Client: How does a binder cover exposed aromatic and sulfur-containing side chains while satisfying the charged and polar groups among them? That is the problem at this site on a CENP-V/GFA domain-containing protein from Sulfitobacter.

Target sequence: MSEQIELSGNCMCGAVTVTATASDPVLRACHCEMCRQHNSFAFVNIQTDADSIKISGPVKVFKSSDWAQRAFCETCGSTLWCGMQHDGSRNLAAGLFPDLGGAKMVQEYFSDDCLIGDGFAGDHQKLTRQETFALFAPSEGDNQ

Starting minibinder, 65 residues: GKSFEEQLREKMEMKRQMWREYEEFLEEHKDDPNSPETKRKENEKEDAFAIMFFQYNNFLAANGQ

Predicted complex (target, then binder):
Amino acid sequence: MSEQIELSGNCMCGAVTVTATASDPVLRACHCEMCRQHNSFAFVNIQTDADSIKISGPVKVFKSSDWAQRAFCETCGSTLWCGMQHDGSRNLAAGLFPDLGGAKMVQEYFSDDCLIGDGFAGDHQKLTRQETFALFAPSEGDNQ
Amino acid sequence: GKSFEEQLREKMEMKRQMWREYEEFLEEHKDDPNSPETKRKENEKEDAFAIMFFQYNNFLAANGQ
């Protein structure tokens, strides 16, 4: 049985507070261009239990595409989360939390977009663009 | 409620729909494949797929996968 940890964090100015629980707290990074633009270098997500996320304060949401949206503190600009518009999902930025409960980096996506080429230190998967798209089984689009 | 298999099928259908929309865009803009507009659409597709991968892993973890 996995033990659940509790995460508590806030934005830079303290106006936004975030809590969540995590049954399997791991870190994943994305190096794609939009993740770099939103987060300076990479977006690092802390995996949480989706239904446990509670956010309070002045959150601003930007529809980053026809599919996705990204959130930041309206007061200070701190990155909060990214998600899909259609289901309201929120993938929390790991940097909001001063204590990640020992979570470790397990995957990096779009590693060939990383500006320095090496990504984060460690012996975890570092996936190129092609490898990232192939990660989740073939689809009908793969035949084109 | 929805079963694990139904939820997984819905996530895969969303992935396929996004890919079809991207391919339709590429076909509509095939005469100008290096335009800033085409590059932006590629970035938007990559961003959405990365977001879906984060969510997909959360879904698997919640279901003992």
């Amino acid at each position: 049985m996995s033990e659940q940890i509790e995460l508590s964090g806030n934005c830079m100015c303290g106006a936004v507070t975030v809590t969540a629980t995590a049954s399997d707290p791991v870190l994943r990074a994305c190096h794609c261009e939009m993740c770099r633009q939103h987060n300076s270098f990479a977006f690092v997500n802390i995996q949480t239990d989706a239904d446990s996320i509670k956010i309070s304060g002045p959150v601003k949401v930007f529809k980053s595409s026809d599919w996705a949206q990204r959130a930041f503190c309206e007061t200070c600009g701190s990155t909060l989360w990214c998600g899909m518009q259609h289901d309201g999902s929120r993938n929390l930025a790991a940097g909001l939390f001063p204590d990640l409960g020992g979570a470790k980096m397990v995957q990096e996506y779009f590693s060939d977009d990383c500006l320095i080429g090496d990504g984060f230190a460690g012996d975890h998967q570092k996936l190129t663009r092609q490898e990232t798209f192939a990660l989740f089984a073939p689809s009908e689009g793969d035949n084109q | 409620g929805k079963s694990f298999e139904e939820q997984l099928r819905e996530k895969m259908e969303m992935k396929r729909q996004m890919w079809r929309e991207y391919e339709e865009f590429l076909e509509e803009h095939k005469d100008d494949p290096n335009s800033p507009e085409t590059k932006r659409k590629e970035n938007e597709k990559e961003d959405a797929f990365a977001i879906m991968f984060f969510q997909y892993n959360n879904f698997l973890a919640a279901n003992g996968q």

Consultant: Burying nonpolar surface generally pays, while a polar group that loses its water needs a new partner. This binder meets the site with two helices. All structures and binding effects we discuss are computed, not measured.

Client: Round one changes binder Met18 to Gln, Arg20 to Glu and Gln55 to His. Met18 rests on target Trp67, Gln55 touches target Ser89, and Arg20 has no lasting target partner. What happens?

Consultant: Predicted affinity falls. The model cannot place this binder reliably, so contacts offer no explanation and no single edit can be blamed. The starting design remains the template, the best so far, on which the next edit is made.

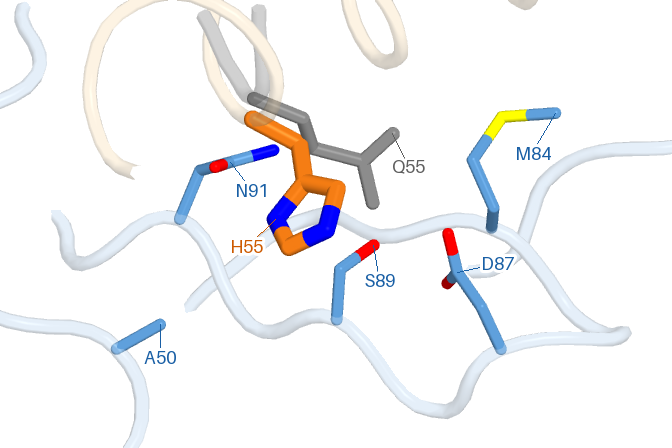
Binder Gln55 to His, with the old side chain gray, the new one orange, and target residues including Asp87 and Ser89 blue. Each close-up shows one of several predicted models, with close polar atoms joined by dashes; a bond that most other predictions lack is treated as absent in the text.

Client: What about Ile51 to Val, in the second helix? The isoleucine lies against target Cys82, Gly83 and Met84.

Consultant: The calculation favors it, and it becomes the template. Valine keeps those partners and adds target Ala68, while binder Asp47 gains a hydrogen bond to target Ser65. The smaller side chain may let the helix settle differently.

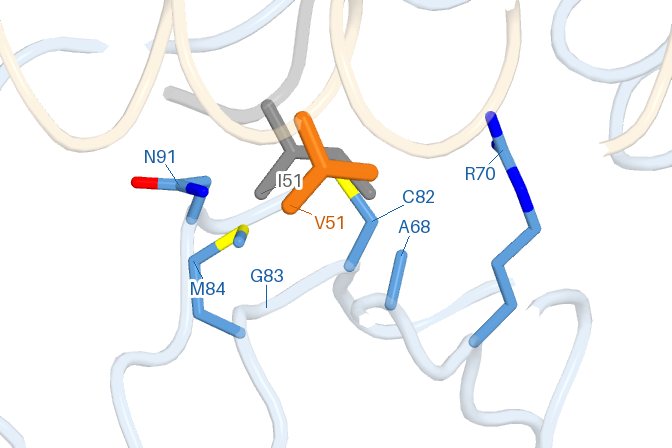
Binder Ile51 to Val beside target Ala68, Cys82, Gly83 and Met84.

Client: Next come Asn43 to Asp, Phe53 to Met and Tyr56 to Gln. Asn43 hydrogen-bonds to target Glu33, Phe53 touches target Tyr109, Phe110, Thr132 and Phe136, and Tyr56 also meets Phe136.

Consultant: Together they are predicted to weaken binding and are dropped. Asp43 puts a negative charge near target Glu33, Gln56 has no stable contact, and Met53 meets target Tyr109, Leu135 and Phe136. Repulsion and lost packing are plausible causes, but cannot be separated.

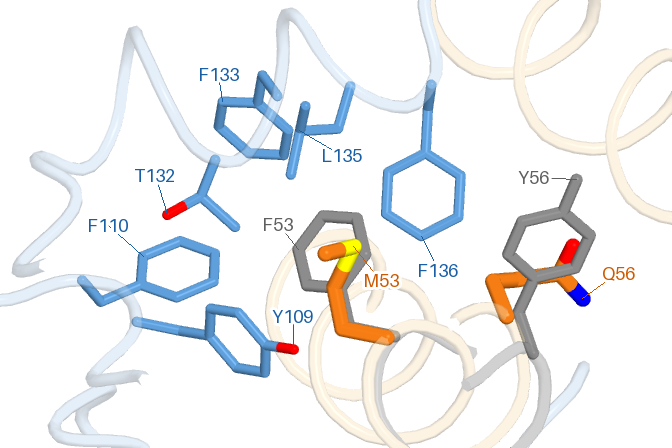
Binder Phe53 to Met and Tyr56 to Gln near target Tyr109, Leu135 and Phe136.

Client: And Phe53 to Leu alone, replacing the ring in that same largely aromatic patch?

Consultant: Computed binding goes up, so Leu53 joins the template. It contacts target Tyr109, Leu135 and Phe136. Binder Tyr56 loses Phe136, but Met18 and Trp19 of the first helix now reach it. Methionine had the same partners as leucine, so branching may matter, or its companion edits may have hidden a benefit.

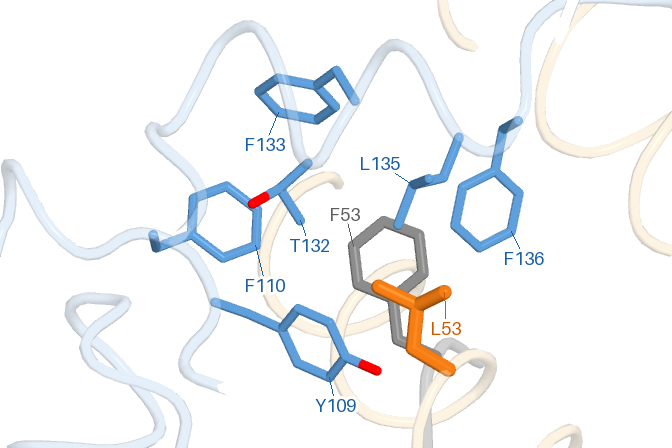
Binder Phe53 to Leu among target Tyr109, Phe110, Leu135 and Phe136.

Client: Round five is Asn58 to Phe. The asparagine touches target Gln47 and hydrogen-bonds to the target's Asn45, Asn91 and Thr48 backbone.

Consultant: This is predicted to be deleterious, and Asn58 stays. The ring still touches Gln47 but cannot form those hydrogen bonds, which probably leaves polar target groups less well satisfied.

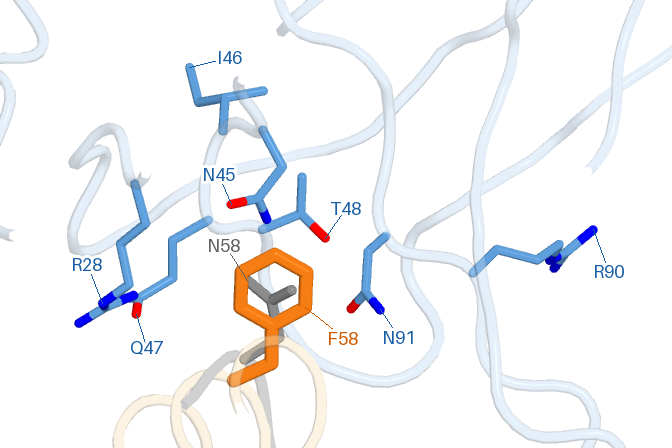
Binder Asn58 to Phe with target Asn45, Gln47, Thr48 and Asn91.

Client: How does Phe54 to Trp fare? The phenylalanine is surrounded by target Arg28, Ala29, Cys30, Phe43, Asn45, Cys82, Asn91 and Tyr109.

Consultant: Predicted affinity falls sharply, so the template keeps Phe54. Tryptophan retains most of those neighbors, but binder Asp47 loses its hydrogen bond to the target's Ser65 backbone. The larger ring may overfill the pocket and shift the helix.

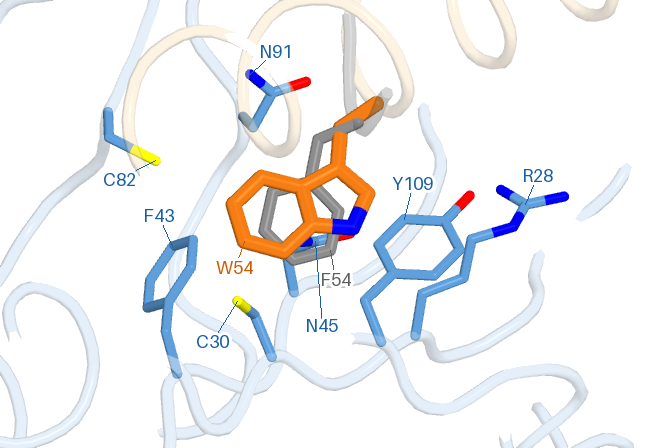
Binder Phe54 to Trp amid target Arg28, Cys30, Phe43 and Tyr109.

Client: What of Glu42 to Asp? The glutamate lies along target Arg129 and forms a salt bridge with it.

Consultant: The edit is predicted to be neutral and is not kept. The shorter acid loses the packing but preserves the salt bridge, suggesting that the extra reach matters little.

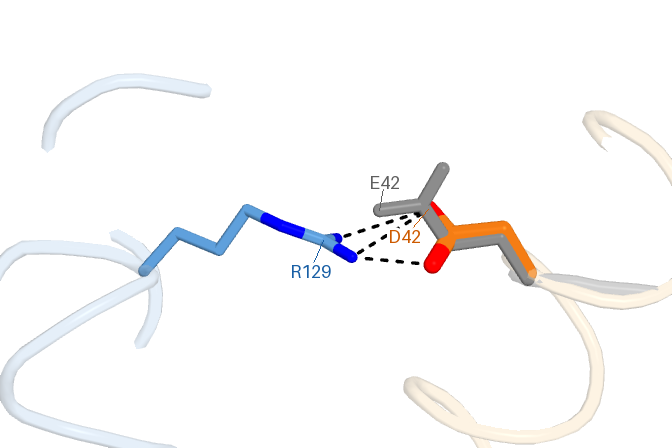
Binder Glu42 to Asp opposite target Arg129.

Client: In the first helix, Met14 touches target Trp67 and His86. What does Met14 to Ile do?

Consultant: Computed binding holds about level, and Met14 stays. Isoleucine meets the same rings, so either nonpolar shape seems adequate.

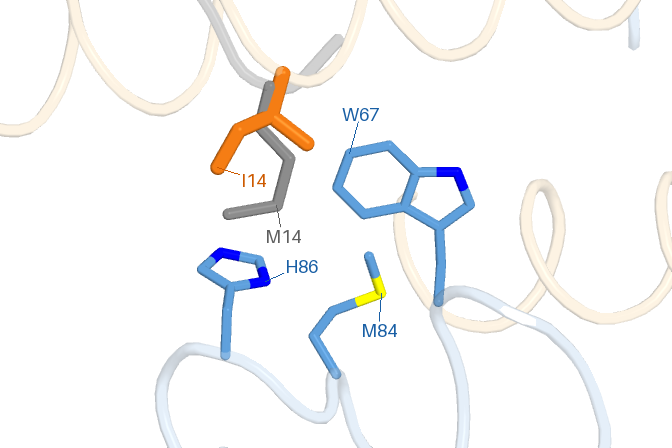
Binder Met14 to Ile near target Trp67, Met84 and His86.

Client: Binder Ala48 also sits against target Trp67. Round nine is Ala48 to Lys.

Consultant: Predicted affinity hardly moves, leaving the template unchanged. Lysine runs along target Ser65, Asp66 and Trp67 and pairs with the charge of Asp66. However, binder Glu21 loses Trp67 and binder Lys11 loses its salt bridge to target Asp87, so gains and losses may cancel.

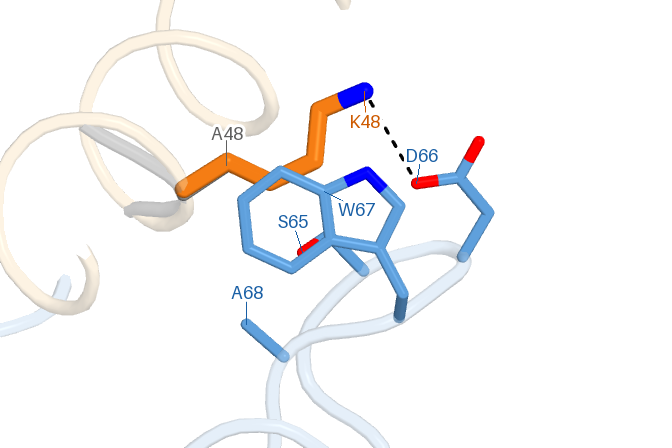
Binder Ala48 to Lys alongside target Ser65, Asp66 and Trp67.

Client: And Ala48 to Thr, at that same contact with target Trp67?

Consultant: The calculation has no real preference, so alanine remains. Threonine keeps Trp67 and hydrogen-bonds to target Ser65, perhaps only repaying the cost of taking its hydroxyl out of water.

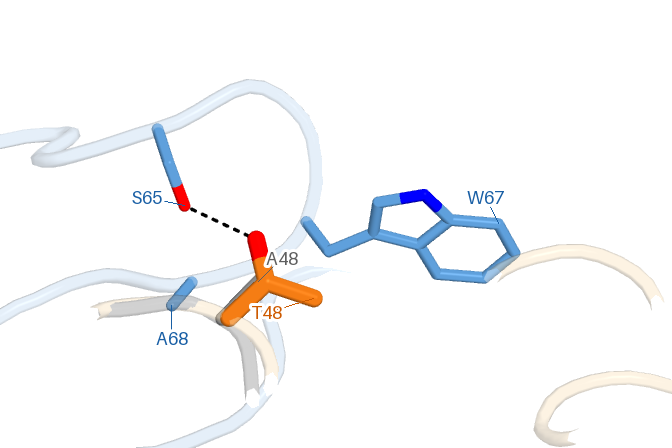
Binder Ala48 to Thr beside target Ser65, Trp67 and Ala68.

Client: Next is Phe49 to Gln. The ring lies against target Phe133 and Phe136.

Consultant: Computed binding goes down, and Phe49 is retained. Glutamine touches target Phe110 and Phe133 and hydrogen-bonds to the target backbone at Thr132 and Leu135, but both this position and binder Met18 lose Phe136. The new bonds apparently cannot replace aromatic packing.

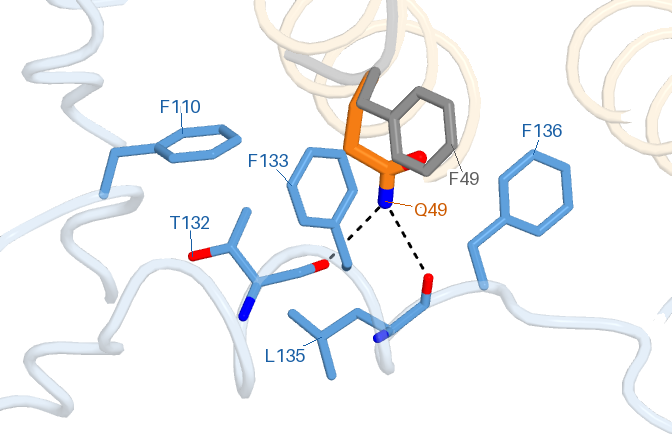
Binder Phe49 to Gln with target Thr132, Phe133, Leu135 and Phe136.

Client: What about Gln55 to Arg? The glutamine touches target Met84 and Ser89 and hydrogen-bonds to target Asp87.

Consultant: Predicted binding is essentially unchanged, so Gln55 stays. Arginine keeps those neighbors and forms a salt bridge with Asp87, while binder Lys11 loses its own. One charge pair probably just replaces another.

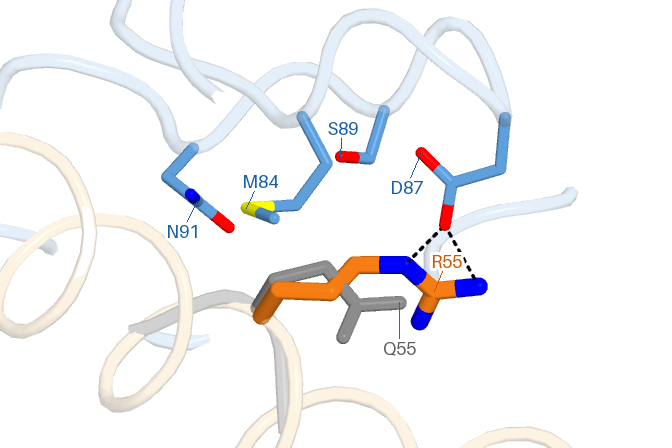
Binder Gln55 to Arg near target Met84, Asp87 and Ser89.

Client: Round thirteen changes Glu44 to Phe, where the glutamate touches target Ser65.

Consultant: It is disfavored by the calculation and set aside. The ring keeps Ser65 and adds target Met34, while binder Met18 loses target Phe136. These contacts do not clearly explain the decline.

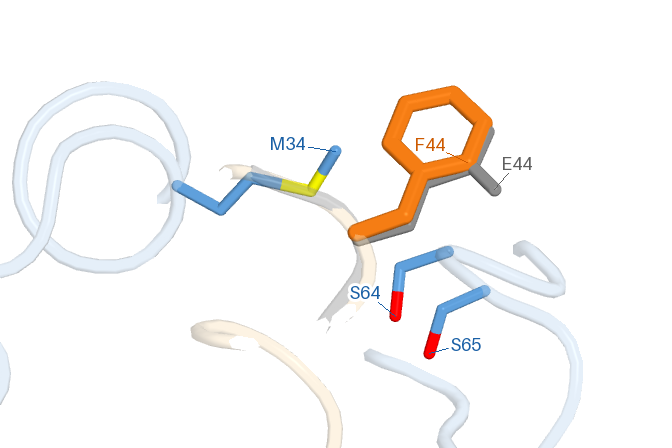
Binder Glu44 to Phe beside target Met34, Ser64 and Ser65.

Client: Binder Glu46 touches target Cys32, Phe110 and Phe133 and pairs with target Arg129, but also lies near the target's negative Asp113. What follows from Glu46 to Val?

Consultant: The predicted effect is neutral, and the template stands. Valine keeps the nonpolar partners while shedding both the salt bridge and the repulsion, which may offset each other.

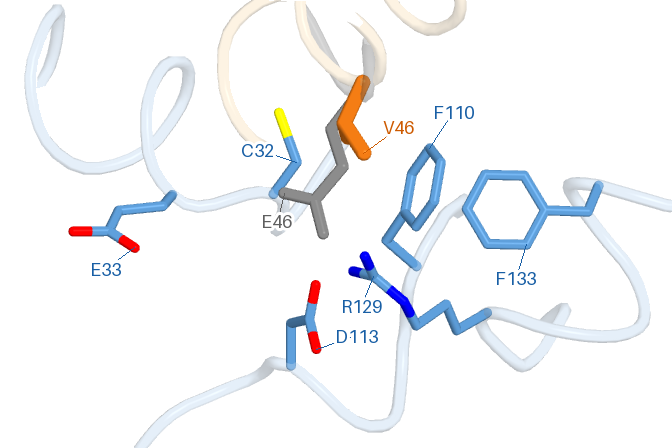
Binder Glu46 to Val among target Phe110, Asp113, Arg129 and Phe133.

Client: Now Glu46 to Ala, at that same spot, comes with Asp47 to Glu and Val51 to Ile. Asp47 touches target Met34, hydrogen-bonds to target Ser64 and Ser65, and pairs with target Arg70. Val51 covers target Ala68, Cys82, Gly83 and Met84.

Consultant: Predicted affinity rises greatly, and all three enter the template. Ala46 touches target Phe110 and Phe133 without repelling Asp113, and binder Asn43 gains a hydrogen bond to target Arg129. Glu47 loses Ser65 but keeps Met34, Ser64 and Arg70 and reaches Ala68, which Ile51 gives up. Since valine was preferred earlier, the best size at 51 may depend on its neighbors. No edit can take the credit alone.

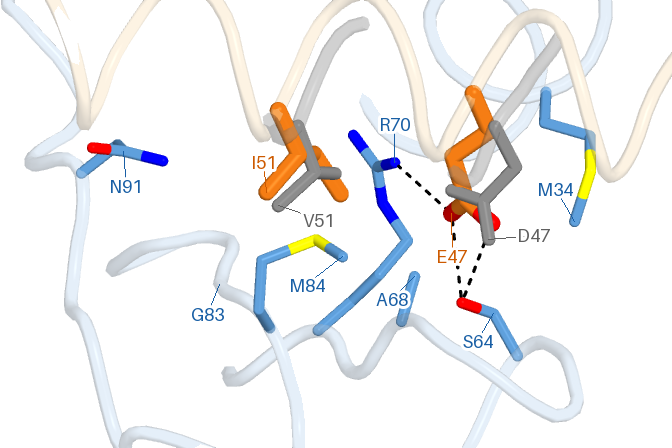
Binder Asp47 to Glu and Val51 to Ile with target Ser64, Ala68, Arg70 and Met84.

Client: How about Met18 to Phe, Glu44 to Gln and Ala46 to Met? Met18 touches target Trp67, Met84 and Phe136; Glu44 meets target Met34 and Ser65; Ala46 faces target Phe110 and Phe133.

Consultant: The set is predicted to weaken binding severely and is not adopted. Phe18 lacks the Phe136 contact, Gln44 loses Met34, and Met46 adds target Cys32 and Arg129. Binder Gln17 and Glu21 both lose target Trp67. Added bulk may displace the first helix, though the individual effects are unresolved.

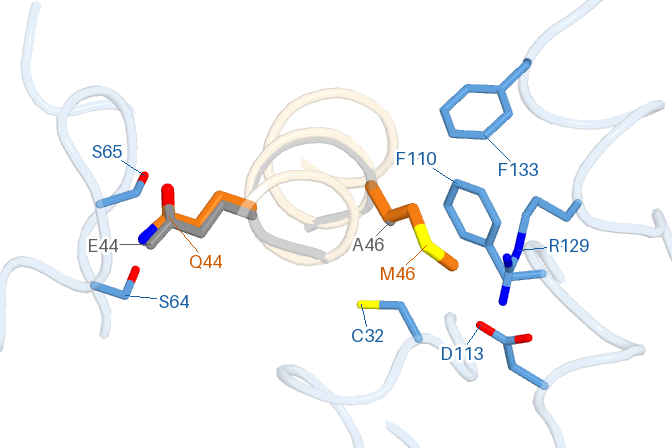
Binder Ala46 to Met and Glu44 to Gln near target Cys32, Ser65, Phe110 and Arg129.

Client: Which design ranks highest overall?

Consultant: The template from round fifteen, predicted to bind far better than the start. It carries Glu46 to Ala, Asp47 to Glu and Phe53 to Leu, with position 51 back at isoleucine.

Its sequence: GKSFEEQLREKMEMKRQMWREYEEFLEEHKDDPNSPETKRKENEKAEAFAIMLFQYNNFLAANGQ

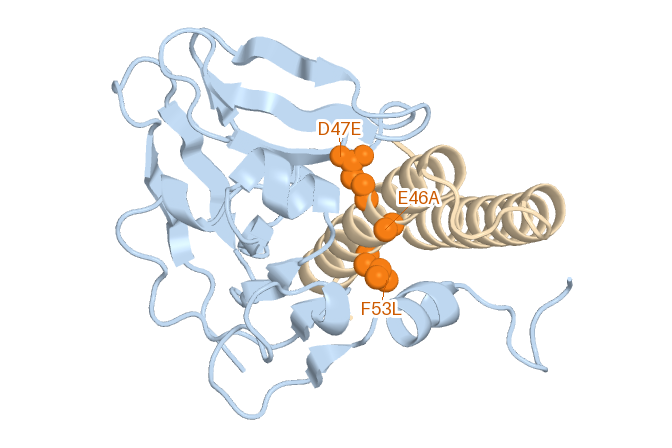
The final complex, with the target pale blue, the binder pale orange, and side chains that differ from the start as orange spheres.

Client: So what does this target want from a binder?

Consultant: The predictions favor a second helix with a closely fitted nonpolar face: Phe54 in the pocket around target Cys30 and Phe43, Phe49 and Leu53 against the patch around target Phe136, and a branched aliphatic residue at 51. Binder Met18 and Trp19 add cover from the first helix.

Around that face, the favored design has Asn58 for hydrogen bonds, Glu47 paired with target Arg70, and a small, uncharged Ala46, though the last two are supported only together with Ile51. Binder positions 14, 42, 48 and 55 tolerate the single edits tried, and new salt bridges at 48 or 55 bring no predicted gain.

The calculations argue against tryptophan at 54, glutamine at 49, and phenylalanine at 44 or 58. More tentatively, since these edits came in groups, they discourage replacing Met18, putting methionine at 46, or placing an acid at 43 beside target Glu33.